# Fitting a minibinder to a bacterial DUF2255 family protein

Let's begin with a tryptophan. It sits on a strand of our target, a bacterial DUF2255 family protein, and in the starting design, two helices of an 88-residue minibinder met over its broad ring.

Here is the target: MLSRRSTVSCFLLVSLLSGCDGPFLLLPGGALEGPIAEAPADWVFSDEVSTVQVETHPEDPYSINIWAVGVGDQLYLHAGGNRTAWIENIEANSHVRVAIDGTLYELAASRVEDVEEFARFADAYEVKYGLRPRNEKISEIYVYRMGKR

And here is the starting binder: SILDYFRLLAEDPEAREQLRAILERLEQGPAEEGSNQAFALLVAGEEATSDPALRRAFRALAHYFNPGDAPNEEGRQEAIRMLREVLQ

This is the structural model for those sequences.
Amino acid sequence: MLSRRSTVSCFLLVSLLSGCDGPFLLLPGGALEGPIAEAPADWVFSDEVSTVQVETHPEDPYSINIWAVGVGDQLYLHAGGNRTAWIENIEANSHVRVAIDGTLYELAASRVEDVEEFARFADAYEVKYGLRPRNEKISEIYVYRMGKR
Amino acid sequence: SILDYFRLLAEDPEAREQLRAILERLEQGPAEEGSNQAFALLVAGEEATSDPALRRAFRALAHYFNPGDAPNEEGRQEAIRMLREVLQ
């Protein structure tokens, strides 16, 4: 039954590209395409979308599949302890675009450093995905809050 | 463990074919690119099965390969070794 949620993601990926080699966009890629919307009052609707895409480095876009968690009016992306390309890009320029169900949101990333905010992120991550983040040491994990620009 | 999840999937004929595709993508490297492709295939694998144990294994492995937190080169090589072991 969980296939309907992943099918929705695959359907959106097919809508963004002329073909789908599987249920999701083959990434890493370049610029994301789709209608742009203003960030909503809360991100509760994102609970129904398992996999999203994030585009970083607006001058030469780089995009990946990623898991995202909404907590009220905050949207979160994360990496454990590995310093990956999207993290380096965000540190150079915090402007990102996040695609959820084919709709693009123009956002700015800020690193979460508050222990209580991290705890709320980790709890919501577990509710959504059934797993804790692989790294729960806030000094080692890269958790980013996605805000309005 | 990651190996136990690979072993579980390798016992199912359809999931085993997904593991072969994942191994091929990881062998092409580099680690971040291979992990993103493995992640996409693992998410597709969860979609393709209704067996709760297989679905949990696919999701746990997708978590391991999550592109936001992709394994480094050492982790890629370790995943390749595990996949070759279970697919023998």
């Amino acid at each position: 039954m969980l296939s309907r949620r992943s099918t929705v993601s695959c359907f959106l990926l097919v809508s963004l590209l002329s073909g789908c080699d599987g249920p999701f966009l083959l990434l890493p890629g370049g610029a994301l395409e789709g209608p742009i919307a203003e960030a909503p009052a809360d991100w509760v609707f994102s609970d129904e979308v398992s996999t999203v895409q994030v585009e970083t480095h607006p001058e030469d876009p780089y995009s990946i599949n990623i898991w995202a968690v909404g907590v009220g009016d905050q949207l979160y992306l994360h990496a454990g302890g590995n310093r990956t390309a999207w993290i380096e890009n965000i540190e150079a320029n915090s402007h990102v675009r996040v695609a959820i169900d084919g709709t693009l949101y123009e956002l700015a990333a800020s690193r979460v450093e508050d222990v209580e905010e991290f705890a709320r992120f980790a709890d919501a991550y577990e509710v959504k995905y059934g797993l804790r983040p692989r790294n729960e040491k806030i000094s080692e994990i890269y958790v980013y809050r996605m805000g309005k620009r | 463990s990651i190996l136990d999840y690979f072993r579980l999937l390798a016992e199912d004929p359809e999931a085993r074919e997904q593991l072969r595709a994942i191994l091929e993508r990881l062998e092409q490297g580099p680690a971040e690119e291979g992990s993103n492709q493995a992640f996409a295939l693992l998410v597709a694998g969860e979609e393709a099965t209704s067996d709760p144990a297989l679905r949990r294994a696919f999701r746990a492995l997708a978590h391991y390969f999550n592109p936001g937190d992709a394994p480094n080169e050492e982790g890629r090589q370790e995943a390749i070794r595990m996949l070759r072991e279970v697919l023998q």

Every structure and binding effect here came from computation, with nothing measured at the bench.

That tryptophan is target W67. The binder reached it with F39 from helix 3 and with A62 and H63 from helix 4, while the following loop lay beside target G80, N82 and R134. Each variant was made from the best design so far and compared with it.

## 1. E47→S and R55→W

With E47→S and R55→W, the binder was about as likely to bind as before, by the model. Neither position, in helices 3 and 4 respectively, held a steady contact with the target before or after, so even a big new ring apparently had nothing to grip. The starting design stayed.

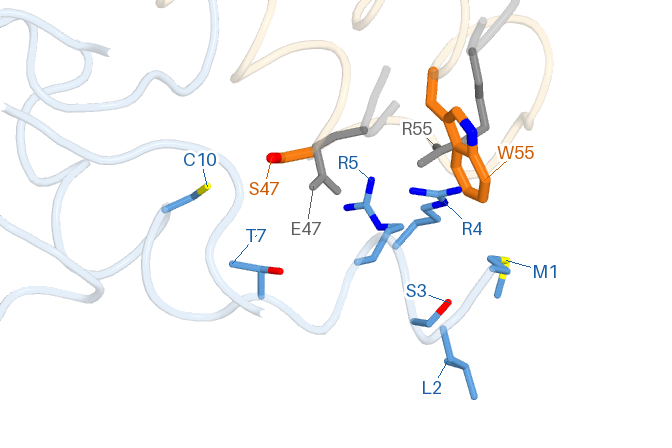
E47→S and R55→W near target R4, R5 and T7, with old side chains gray, new ones orange and target residues blue. Throughout, dashed lines are the polar contacts of just the one model drawn; the discussion ignores those that don't recur across predictions.

## 2. N36→D and F39→E

N36→D and F39→E, both in helix 3, made predicted binding far less likely. Binder N36 had rested against target L27, and F39 had covered target T51, N65 and W67. The variant could not be placed reliably. Burying a carboxylate where a phenyl ring sat is usually costly, though either mutation could have contributed.

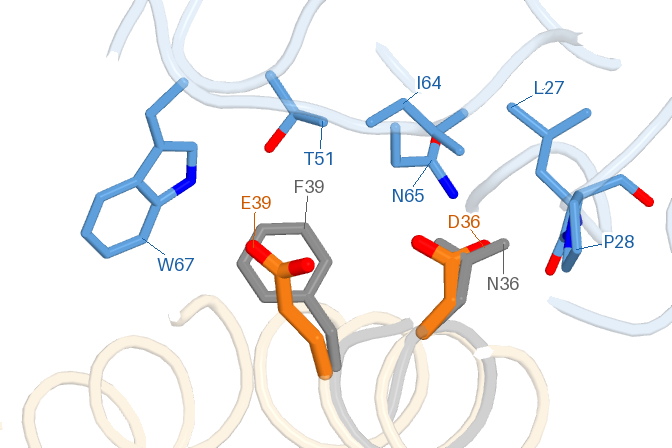
N36→D and F39→E laid onto the earlier pose, with target L27, T51, N65 and W67.

## 3. R59→M and H63→L

In helix 4, R59→M and H63→L left the binder less likely to bind, by the model. Binder R59 had leaned on target Y129. H63 had nestled among target W67, Y125, L131, P133 and R134, hydrogen bonding to Y125 and the backbone of R132. Leucine's side chain can make neither bond, which may be why no convincing complex emerged.

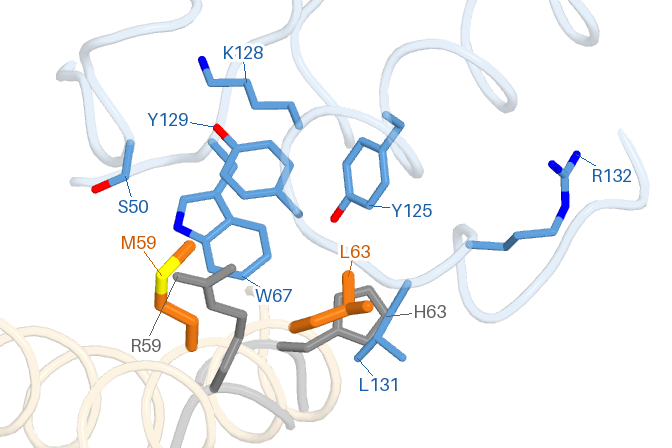
H63→L and R59→M beside target W67, Y125, Y129 and R132.

## 4. Q37→M, F39→S and R59→N

The model judged a variant with Q37→M, F39→S and R59→N far less likely to bind. Binder Q37 had only grazed target L27, so suspicion falls on the others: serine would cover little of target W67, and asparagine might fall short of target Y129. With the new arrangement uncertain, that remains an inference.

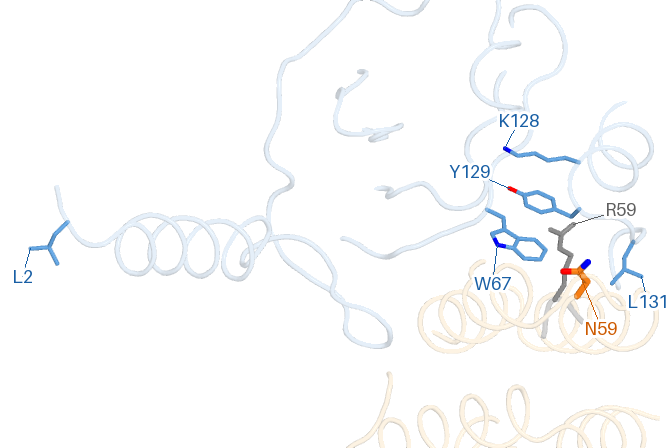
R59→N with target W67, K128, Y129 and L131.

## 5. E46→R and D69→N

Next came E46→R and D69→N, and binding became less likely in the prediction. Binder E46, in helix 3, had no regular partner. Loop residue D69 had formed a salt bridge with target R134 and a hydrogen bond to the backbone of target G80. Asparagine keeps the shape but drops the charge, a plausible cost, although there was no dependable structure to check.

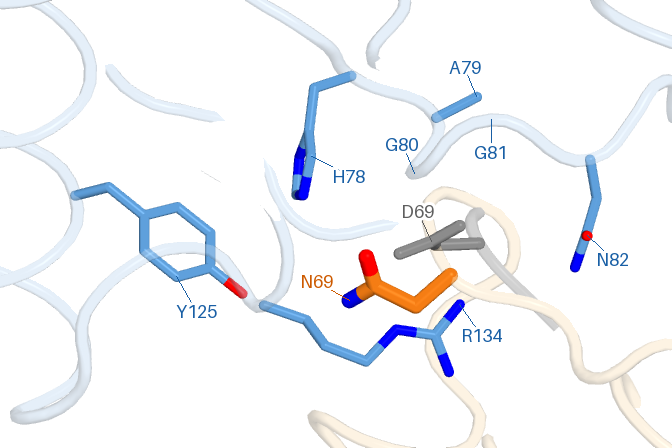
D69→N near target A79, G80 and R134.

## 6. P67→S and G68→I

P67→S and G68→I made the binder far more likely to bind, by the model. At the end of helix 4, P67 had lain against target I64; serine instead brushed target H78, A79, G80 and R134. Binder G68 had made a backbone hydrogen bond to target W86, whereas isoleucine leaned on target R134.

The whole binder shifted. Its N36 gained contact with target I64 and a hydrogen bond to the backbone of target N65, and its Q37 reached target P28, while its Y64 and D69 gave up hydrogen bonds. Perhaps removing the rigid proline let the helix end resettle, but this variant cannot divide the credit. Both mutations were carried forward.

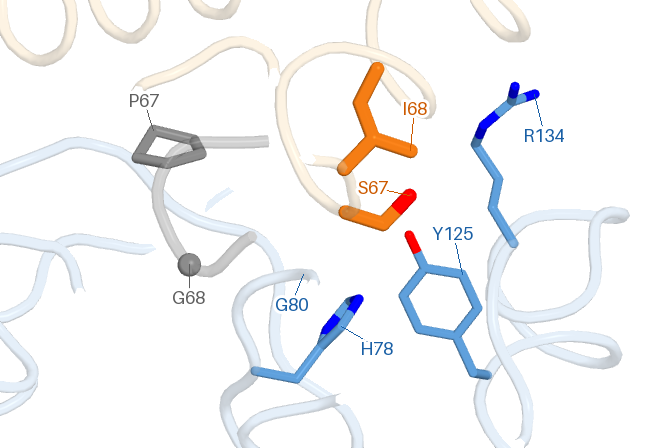
G68→I and P67→S, with the old binder laid onto the new pose, beside target H78, G80 and R134.

## 7. N66→V, S67→L and D69→W

After N66→V, S67→L and D69→W, modelled binding was far less likely. Binder N66 had rested on target W67, S67 had skimmed the region around target G80, and D69 had lightly met target N82. The variant found no trustworthy placement. Possibly this turn had too little room, or too much polar backbone nearby, for hydrophobic replacements.

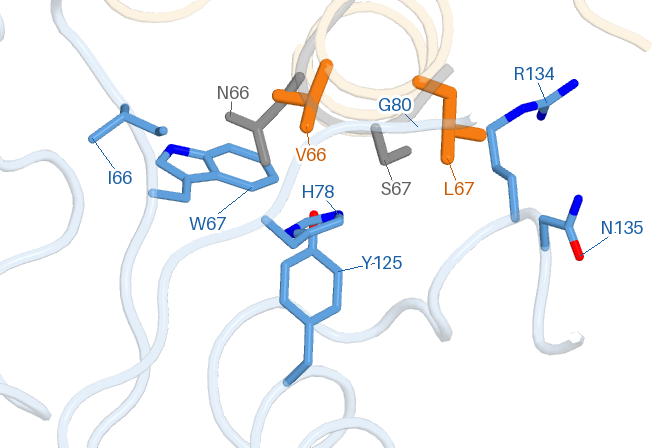
S67→L and N66→V laid onto the earlier pose, with target W67, H78, G80 and R134.

## 8. Q18→V and P71→A

Q18→V with P71→A gave a design that the model found less likely to bind. In helix 2, valine just reached target L12, where glutamine had no steady contact. In the loop, alanine kept only a trace of proline's contact with target T84. The binder shifted, its N66 gaining hydrogen bonds to the target backbone at H78 and G80. However, its Q37 left target P28, and its V43 traded target P23 and W67 for F24. Those losses may have outweighed the gains.

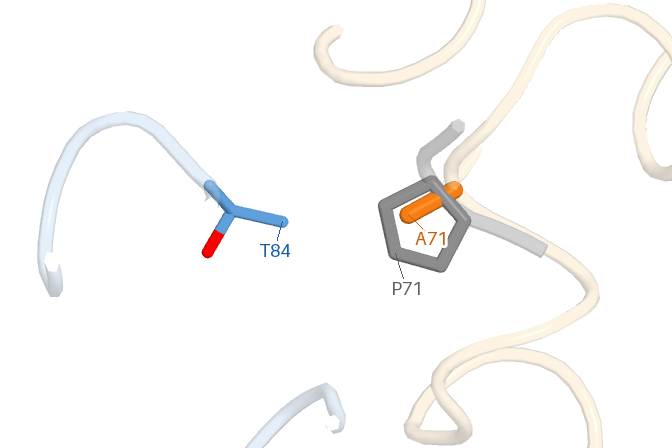
P71→A next to target T84.

## 9. E32→M and H63→F

By the model, E32→M and H63→F made binding far less likely, and the complex became uncertain. Binder E32 had hydrogen bonded to the backbone of target A85, and H63 to target Y125 and the R132 backbone. Phenylalanine offers a ring without histidine's nitrogens, and methionine lacks the carboxylate, so both sites probably lost polar anchors.

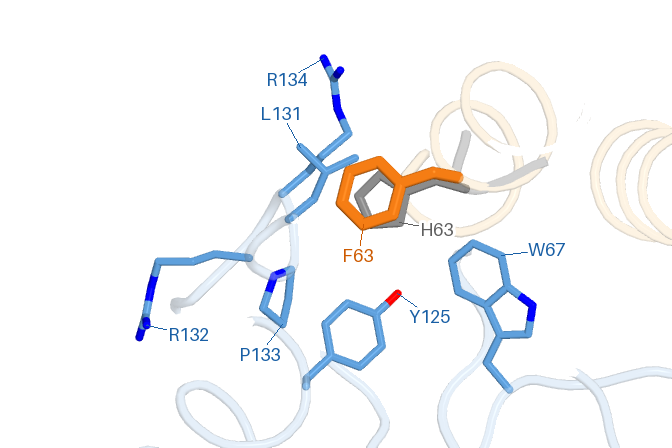
H63→F among target W67, Y125, L131, R132 and P133.

## 10. Q37→L and V43→M

The helix 3 pair Q37→L and V43→M came out far less likely to bind in the calculation. Binder Q37 had touched target P28, and V43 had fitted against target P23 and W67. Methionine may have been too long for that space, or glutamine's polarity may have mattered; no reliable geometry was available to decide.

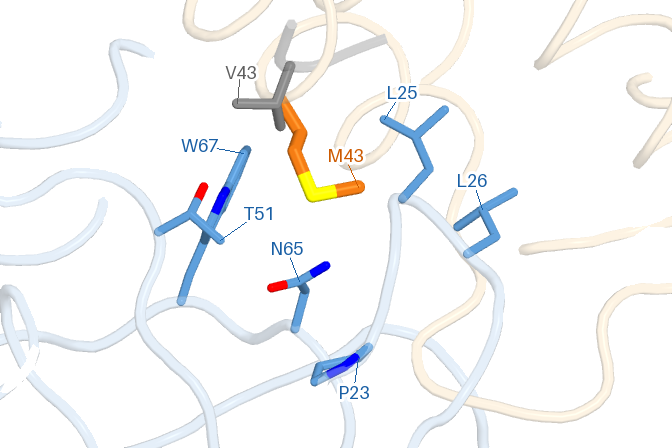
V43→M with target P23, T51, N65 and W67.

## 11. E32→T and N72→R

With E32→T and N72→R, the predicted chance of binding fell steeply. Binder E32 had lain along target T84 and A85, while N72, in the loop, had hydrogen bonded to target N82. The model could not settle on a complex. Threonine was perhaps too short for one hydrogen bond, and arginine too long for the other.

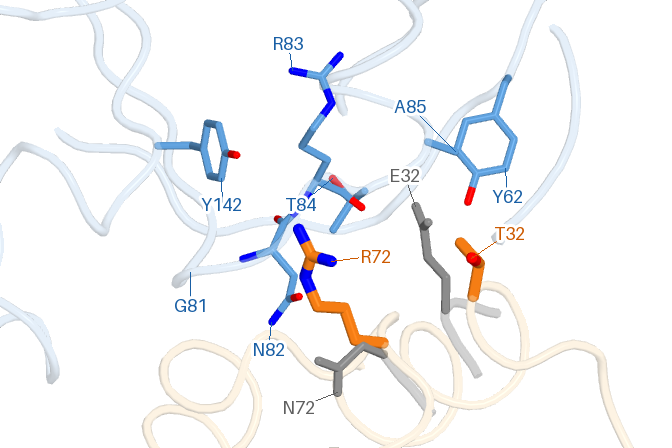
E32→T and N72→R laid onto the earlier pose, near target Y62, N82, T84 and A85.

## 12. I2→L and A40→S

I2→L and A40→S made the design less likely to bind, according to the model. In helix 1, leucine lost isoleucine's faint contact with target R134. In helix 3, A40 had sat against target P23, whereas serine met target F24 and hydrogen bonded to target N65. Binder V43 also lost target P23. Notice that a new hydrogen bond did not ensure a gain, perhaps because it came at the expense of nonpolar contact.

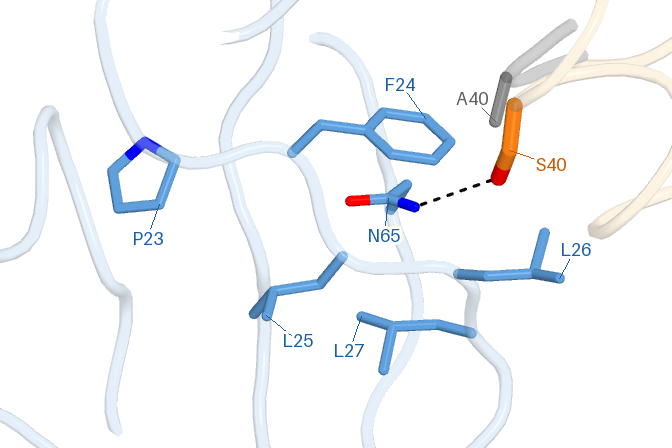
A40→S beside target P23, F24 and N65.

## 13. Q18→V, I68→G and P71→A

Together, Q18→V, I68→G and P71→A made the binder more likely to bind, by the model. V18 settled against target L12, which glutamine had not engaged. G68 exchanged isoleucine's contact with target R134 for a backbone hydrogen bond to target N82, and A71 only grazed target N82 and T84. Binder Y64 picked up target R134, while Q37 lost target P28.

Now recall variant 8, which differed from this one only in having isoleucine at 68. Glycine was therefore the better residue in this setting, possibly because it let the loop bend toward target N82. That also hints that serine drove the gain in variant 6. All three mutations were carried forward.

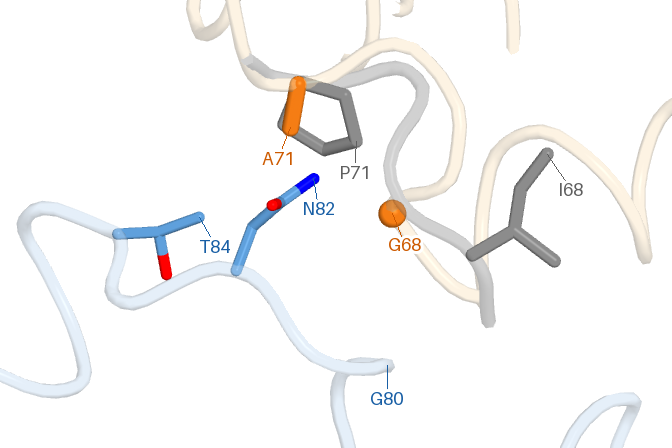
I68→G and P71→A, with the old binder laid onto the new pose, beside target G80, N82 and T84.

## 14. D12→Q, F39→L and A71→R

Computed binding was far less likely with D12→Q, F39→L and A71→R. Binder position 12 had no steady contact either way. F39 had spanned target T51, N65, I66 and W67, but leucine held only N65 and W67. The binder shifted, with R71 hydrogen bonding to the backbone of target N65, away from alanine's former neighbors. Binder V43 lost target W67, and Y64 lost target R134. Thinner packing, a displaced loop or both could be responsible.

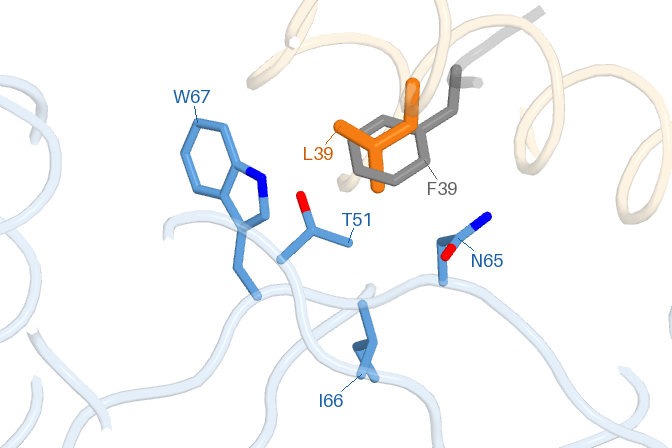
F39→L with target T51, N65, I66 and W67.

## 15. A40→E and N66→E

A40→E and N66→E left the binder far less likely to bind in the model. Binder E66 kept asparagine's hydrogen bonds to target Y125 and the W67 backbone. A40 had brushed target F24, L25 and N65; glutamate pressed on L25 and bonded to the backbone of target L26. Elsewhere, binder N36, V43 and H63 lost target P28, W67 and P133, respectively. The local contacts hardly explain so large a drop, though partly burying new charges might.

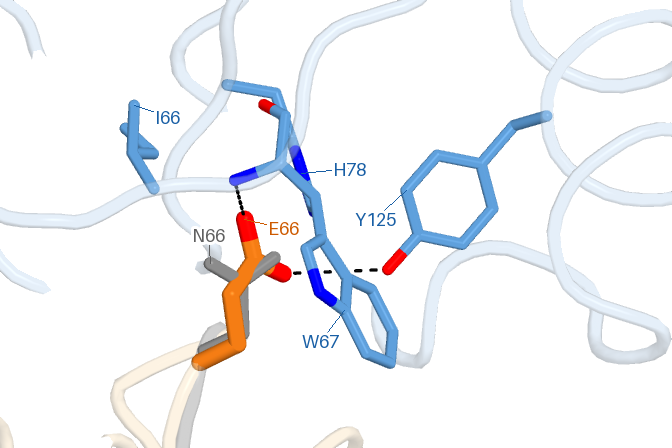
N66→E near target I66, W67, H78 and Y125.

## 16. D12→N, N36→D and N66→H

The model rated D12→N, N36→D and N66→H far less likely to bind. Binder position 12 again had no steady partner. D36 lost asparagine's hydrogen bond to the backbone of target N65 and only skimmed target L27, Y62 and I64, perhaps because aspartate lacks the amide donor. Binder H66 kept the bond to the target W67 backbone and met target I66 and H78, but lost the bond to Y125. Binder F39, V43 and Y64 also shed contacts, and no single mutation can take the blame.

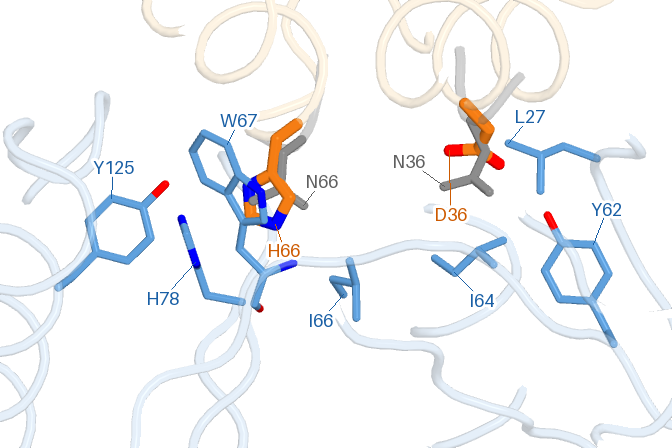
N66→H and N36→D with target L27, I64, W67, H78 and Y125.

## What this target wants from a binder

The best design overall was variant 13, far more likely to bind than the start, by the model. It carried Q18→V, P67→S and P71→A, with glycine back at 68, and its interface was predicted with confidence.

Here is its sequence: SILDYFRLLAEDPEAREVLRAILERLEQGPAEEGSNQAFALLVAGEEATSDPALRRAFRALAHYFNSGDAANEEGRQEAIRMLREVLQ

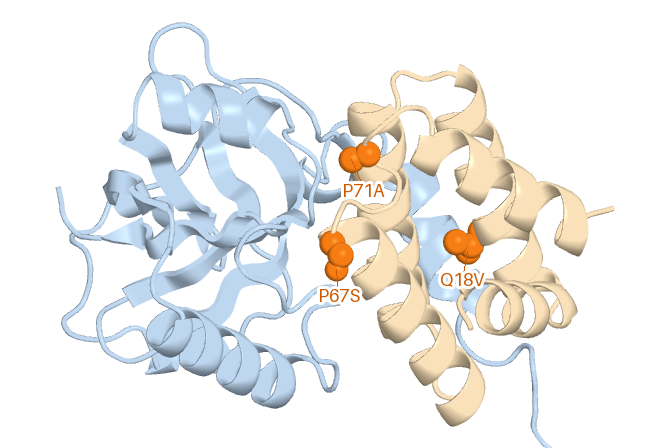
The whole final complex, with the target pale blue, the binder pale orange and the side chains that differ from the start as orange spheres.

So, back to our tryptophan. The predictions favor surrounding target W67 with a broad aromatic ring at binder position 39 and compact nonpolar side chains at 43 and 62. Beside them, they favor histidine at 63 and asparagine at 66, each hydrogen bonding to target Y125 and to the target backbone.

Around that center, the preferred binder used polar groups of suitable reach: E32 for target Y62 and A85, neutral N36 for the target N65 backbone, D69 for the charge of target R134, and N72 for target N82. The predictions also favor a small serine and glycine at binder positions 67 and 68, accompanied here by V18 against target L12.

They disfavor variants that put new acids at binder positions 36, 39, 40 or 66, shrink F39, replace H63 with a nonpolar residue, or crowd the turn after helix 4. Those mutations always came with others, so take each as a warning suggested by the pattern, with its individual cost still unknown.